Client: A methionine sits among the helices of my target, the pyrin domain of human interferon-inducible protein AIM2. The target sequence is: MESKYKEILLLTGLDNITDEELDRFKFFLSDEFNIATGKLHTANRIQVATLMIQNAGAVSAVMKTIRIFQKLNYMLLAKRLQEEKEK

My starting design is a 92-residue minibinder: SENSKKQFEFLMEAFVIFEDIFEKMEEEEQEKIMELFMEAYENGLDEEEVKKLKEKVFNEIPEELKKEEGFEEKFNAAFEDFLKLYRKFKAQ

Computed backbone of the complex, before any changes:
């Protein structure tokens, strides 16, 4: 069961984002989960998925990932709109 | 694999469908409903299981929210949209 949820997290989200986006994901992750920032700093995508499941459980990890992706999309849209205004 | 990717995409779209209802709910309540959707995707739904799922999801919603004017119509519409989404993903 845990490996299935880890696969879901990796295939849909973490494997499909750039390293820069992953760093931003980790920023929101520390806000959503009670995970030490030192562990996140050097964590690869597999380790991030594992930490999420260990700290929140599999269902909650999937839910929090959905919320973080929504926050990332909102931030990217806001940044793009700000850049257009300055042009 | 491929099925796991489809399941996450399904759950993201299901979350959007229920977003207005979820807005007034605690995160734990939202997670219980999403867990029901995750299990339904995994196990499959026949006609009897659809009725059971609708009842279970409705039961997770706070009574205060259910008393709001038009809530039942909103819920029925969202659940019908969820079923359309489910059928779309399972037909692939």
């Amino acid at each position: 069961m845990e490996s299935k949820y880890k696969e879901i997290l990796l295939l849909t989200g973490l494997d499909n984002i750039t390293d820069e986006e992953l760093d931003r994901f980790k920023f929101f992750l520390s806000d959503e989960f009670n995970i030490a920032t030192g562990k996140l700093h050097t964590a690869n995508r597999i380790q991030v998925a594992t930490l999420m499941i260990q700290n929140a459980g599999a269902v909650s990890a999937v839910m929090k990932t959905i919320r973080i992706f929504q926050k990332l999309n909102y931030m990217l849209l806001a940044k793009r709109l700000q850049e257009e205004k300055e042009k | 694999s491929e099925n796991s990717k489809k399941q996450f995409e399904f759950l993201m779209e299901a979350f959007v469908i229920f977003e207005d209802i979820f807005e007034k709910m605690e995160e734990e309540e939202q997670e219980k409903i999403m867990e029901l959707f995750m299990e339904a995707y995994e196990n499959g739904l026949d006609e009897e299981e659809v009725k059971k799922l609708k009842e279970k999801v409705f039961n997770e919603i706070p009574e205060e929210l259910k008393k709001e004017e038009g809530f039942e119509e909103k819920f029925n519409a969202a659940f019908e949209d969820f079923l359309k989404l489910y059928r779309k993903f399972k037909a692939q």

Consultant: The structures and binding outcomes here are all computed predictions, not measurements.

Client: Glu47→Asp with Phe89→Tyr in the binder: good idea or bad idea?

Consultant: Probably bad; predicted binding seems to drop. Asp shortens an acid in helix 3 and Tyr adds a hydroxyl in helix 5. Neither design docks convincingly, so contacts cannot explain it.

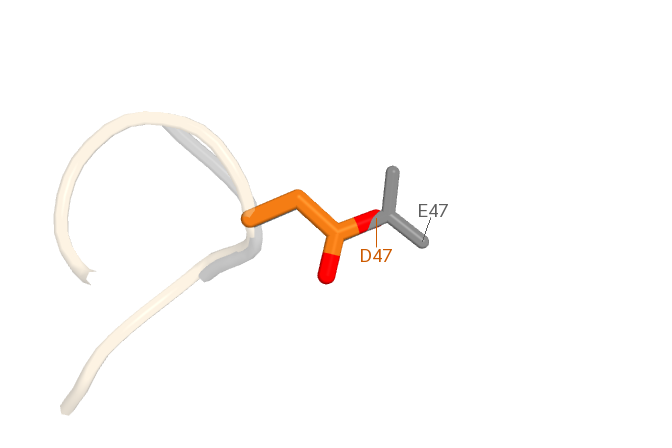
Glu47→Asp, old side chain gray and new orange, with no target residue near enough to appear in blue. In every panel, a dashed line is a polar contact in that particular model; some don't hold up in repeat predictions, and the text doesn't count them.

Client: Do Ser4→Trp and Gln7→Val make the binder stick better?

Consultant: No, predicted binding stays roughly where it is. Both make helix 1 more hydrophobic, but the binder's placement remains uncertain.

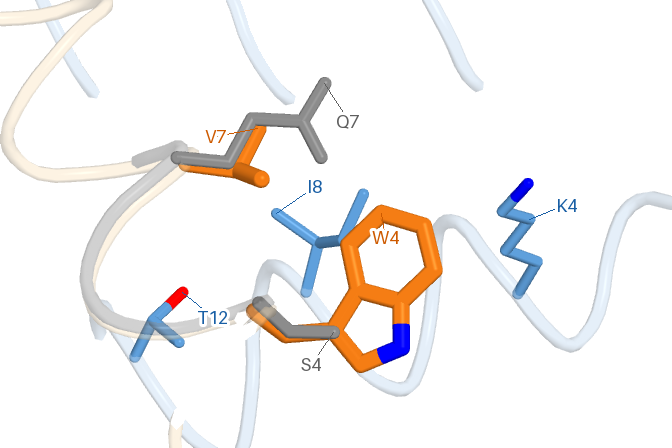
Ser4→Trp and Gln7→Val with target Lys4, Ile8 and Thr12.

Client: Does Glu31→Asn strengthen the hold?

Consultant: No, the modelled hold is about the same. Helix 2 loses a negative charge, and no reliable docking emerges.

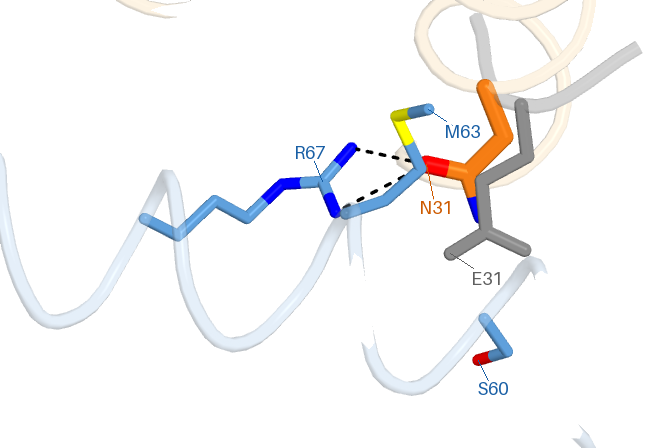
Glu31→Asn with target Ser60, Met63 and Arg67.

Client: Phe8→His: good idea or bad?

Consultant: Bad; predicted binding drops. A smaller, more polar ring in helix 1 may sacrifice hydrophobic surface, though without a trustworthy placement that is only an inference. The starting sequence remains the working design.

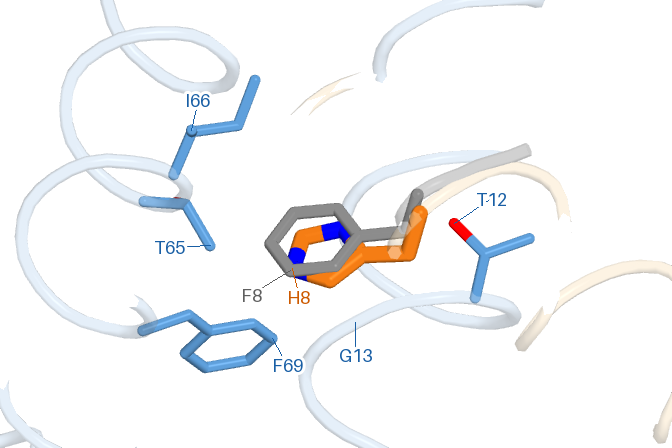
Phe8→His with target Thr12, Gly13, Thr65, Ile66 and Phe69.

Client: Would Gln7→Ile with Glu31→Val make it stick better?

Consultant: No, computed binding is essentially level. Branched hydrophobic residues replace polar ones in helices 1 and 2, yet the binder still has no settled position.

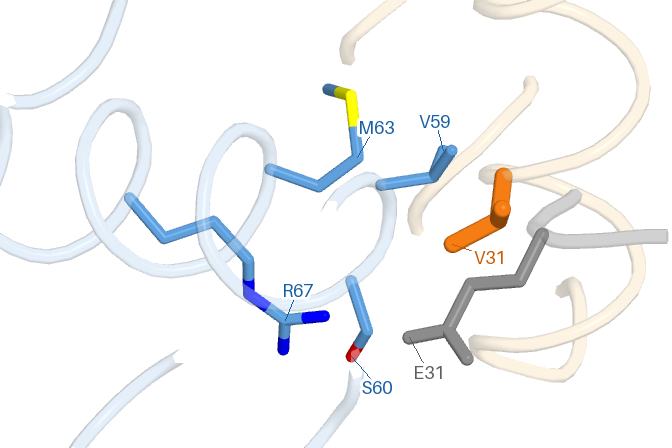
Glu31→Val with target Val59, Ser60, Met63 and Arg67.

Client: Do Phe15→Tyr and Met34→Phe strengthen the hold?

Consultant: Yes, predicted binding strengthens, and this becomes the working design. The binder now docks in a defined way. Its Tyr15, in helix 1, lies against target Met63, Ile66, Arg67 and Gln70, while its Phe34, in helix 2, covers target Val62, Met63 and Ile66. Two rigid rings plausibly suit this largely hydrophobic patch, but the edits arrive together, so neither takes sole credit.

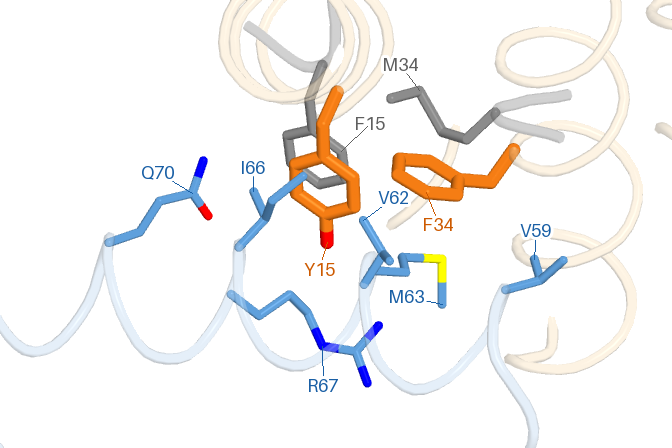
Phe15→Tyr and Met34→Phe with target Val59, Val62, Met63, Ile66, Arg67 and Gln70.

Client: Lys5→Thr plus Glu31→Met: good or bad?

Consultant: Mildly bad; predicted binding slips a little, so neither stays. Binder Thr5 keeps lysine's contact with target Thr12 and adds Gln82. Binder Met31 still touches target Ser60 and Met63 but loses glutamate's hydrogen bond to Ser60. Helix 1 also loses hydrogen bonds to target Lys4 and Glu7, and these losses may outweigh new packing elsewhere.

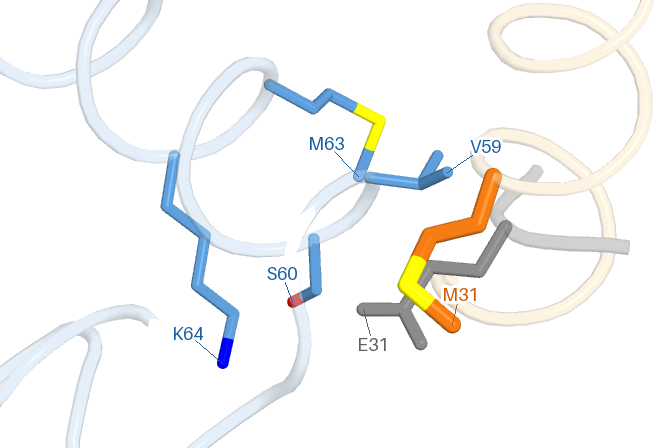
Glu31→Met with target Val59, Ser60, Met63 and Lys64.

Client: Do Lys6→Leu and Glu19→Gln help it stick?

Consultant: Yes, predicted binding improves slightly, and both join the working design. In helix 1, Glu19 only grazes target Gln70, whereas Gln19 hydrogen-bonds to it, perhaps because an amide can both donate and accept. Binder position 6 has no lasting target contact either way, though an indirect contribution is possible.

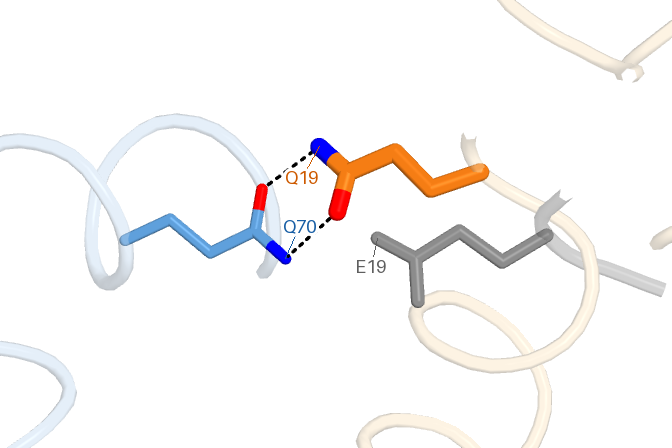
Glu19→Gln with target Gln70.

Client: Does Ser4→Ala with Phe89→Tyr tighten the hold?

Consultant: No, modelled binding stays about level. Losing its hydroxyl, binder position 4 moves from target Ile8 to Glu7, while binder position 89 stays out of the interface. The salt bridge from binder Glu27 to target Lys64 also goes. Neither edit is kept.

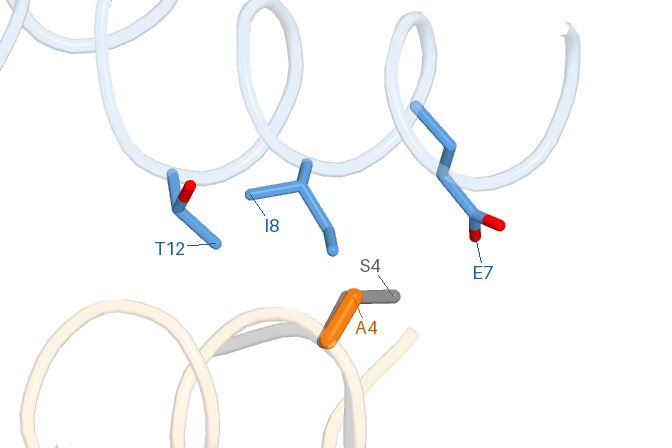
Ser4→Ala with target Glu7, Ile8 and Thr12.

Client: Phe71→Leu and Phe82→Leu: good idea or bad?

Consultant: Neither, really; predicted binding holds steady, and the working design stands. These helix 5 positions make no consistent target contact as rings or as leucines. Elsewhere, hydrogen bonds to target Glu7 appear as those to Gln70 and Tyr5 vanish, possibly an even trade.

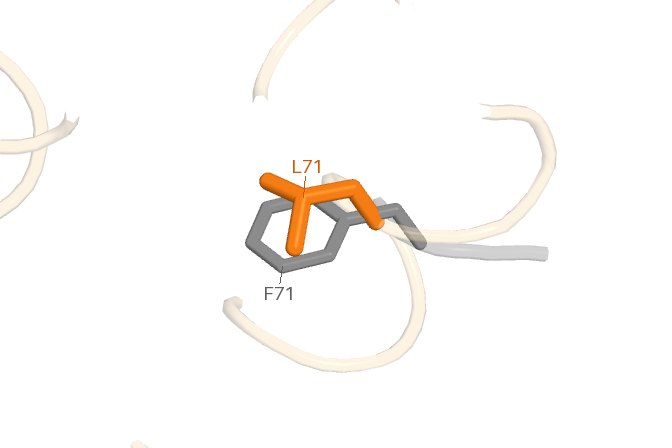
Phe71→Leu, with no target residue close enough to draw.

Client: Would Gln7→Phe with Asn43→Gln stick better?

Consultant: No, expected binding is much the same, so both are left behind. Binder Phe7 rests against target Ile8 just as glutamine does, so the ring finds no new partner. Lengthening the amide at binder position 43, in helix 2, brings no stable contact.

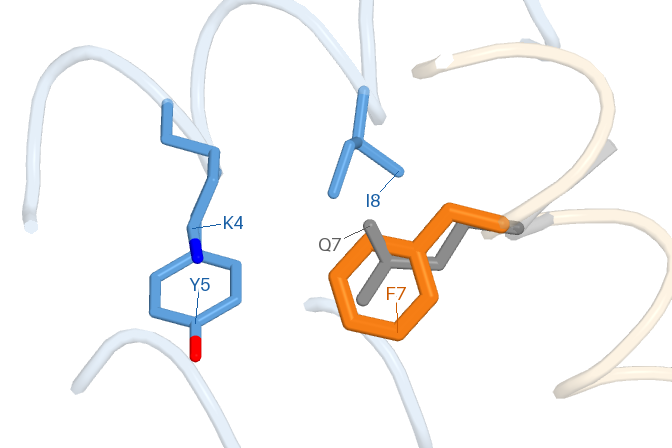
Gln7→Phe with target Lys4, Tyr5 and Ile8.

Client: Do Gln30→Asn and Glu42→Asp strengthen the hold?

Consultant: No, predicted binding barely moves, and neither is adopted. Both shorten helix 2 side chains while preserving their chemistry. Binder Asn30 still meets target Met63. Binder Asp42 loses packing against target Lys4 but keeps the salt bridge to it and the hydrogen bond to target Tyr5, suggesting the acid group matters more than its reach.

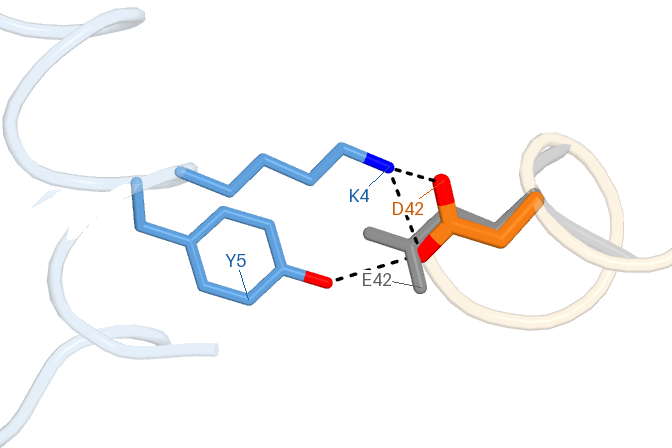
Glu42→Asp with target Lys4 and Tyr5.

Client: Gln7→Tyr with Tyr15→Phe: good or bad?

Consultant: Neither; computed binding holds steady, and the working design is unchanged. Binder position 7 stays against target Ile8. Binder Phe15 retains tyrosine's contacts with target Met63, Ile66, Arg67 and Gln70, so the hydroxyl looks dispensable, although the paired edit could mask an effect.

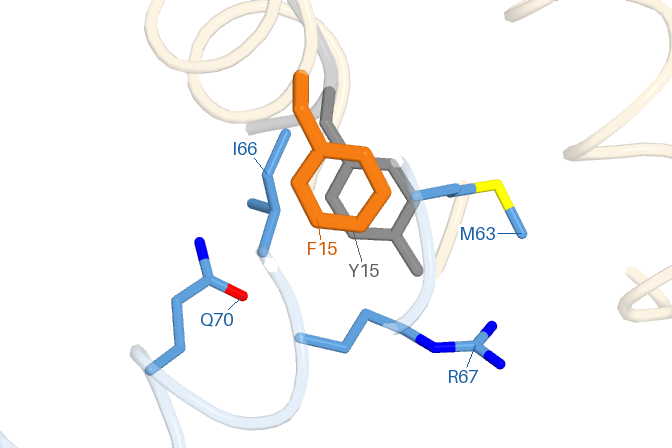
Tyr15→Phe with target Met63, Ile66, Arg67 and Gln70.

Client: Does Gln7→Val alone make it stick better?

Consultant: Yes, predicted binding improves, and Val7 enters the working design. Its contact switches from target Ile8 to Leu9. Meanwhile, binder Ser4 gains target Thr12, binder Met38 moves from target Tyr5 to Lys6, and binder Phe8 leaves target Ile8 and Thr12. A compact hydrophobic side chain may fit beside Leu9 in a way that glutamine and the rings do not. The earlier variants with Val7 or Ile7 show no gain, perhaps because each carries a second edit and lacks a defined docking.

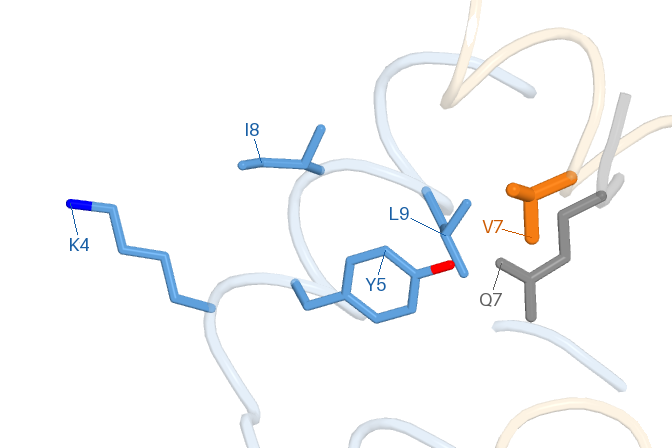
Gln7→Val with target Lys4, Tyr5, Ile8 and Leu9.

Client: Does Ser4→Ala by itself strengthen the hold?

Consultant: No, predicted binding stays roughly where it is, so serine remains. Either small side chain touches target Thr12, which suggests the serine hydroxyl contributes little.

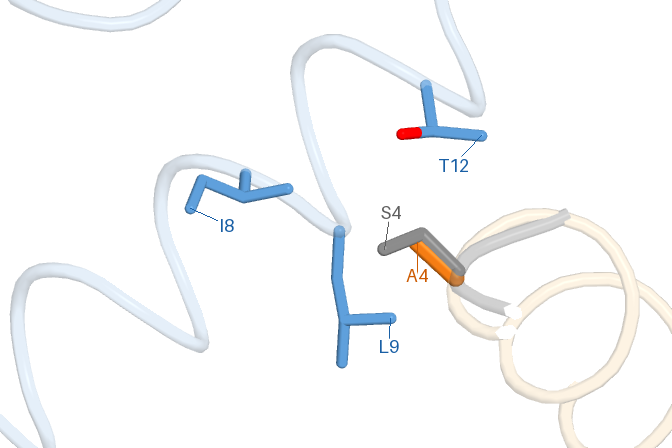
Ser4→Ala with target Ile8, Leu9 and Thr12.

Client: Lys5→His with Phe34→Met: good idea or bad?

Consultant: Bad; predicted binding falls sharply, and the variant is dropped. Binder His5 leans on target Thr12 and hydrogen-bonds to Asn16, both of which lysine only brushes. But binder Met34 keeps just target Met63, losing Val62 and Ile66. The whole binder shifts: its Val7 leaves target Leu9, and its Tyr15 and Gln30 leave target Met63. Losing the ring as an anchor is the likelier cause, though no variant separates the two edits.

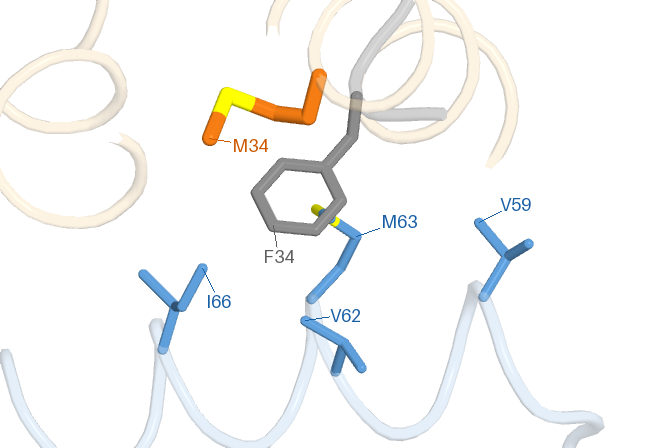
Phe34→Met with target Val59, Val62, Met63 and Ile66.

Client: Which design comes out best overall?

Consultant: The one carrying Lys6→Leu, Gln7→Val, Phe15→Tyr, Glu19→Gln and Met34→Phe: SENSKLVFEFLMEAYVIFQDIFEKMEEEEQEKIFELFMEAYENGLDEEEVKKLKEKVFNEIPEELKKEEGFEEKFNAAFEDFLKLYRKFKAQ

It is predicted to bind far better than the start, with moderate confidence in the modelled interface.

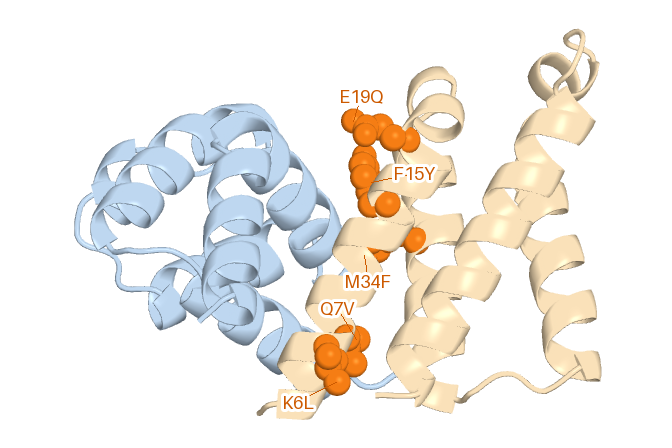
The final complex, target pale blue and binder pale orange, with side chains that differ from the start as orange spheres.

Client: So what does this target want from a binder?

Consultant: The predictions favor hydrophobic cover from binder helices 1 and 2 around target Met63 and Ile66. That means Phe at binder position 34, Tyr or Phe at 15, and Phe at 8, which meets target Gly13, Ile66 and Phe69. With those in place, they favor a compact Val7 against target Leu9.

Around that core, the favored design keeps polar partners: binder Glu31 hydrogen-bonds to target Ser60, and binder Glu27 forms salt bridges with target Lys64 and Arg67, despite the like charge of target Glu32 nearby. Binder Gln19 with Leu6 brings a slight predicted gain, although its bond to target Gln70 is not among the final contacts.

The predictions argue against His8 in the binder and, judging from paired edits, against Met34 and more mildly Met31. They show no benefit from variants with large rings at position 7 or with edits in helices 3 and 5, away from the interface.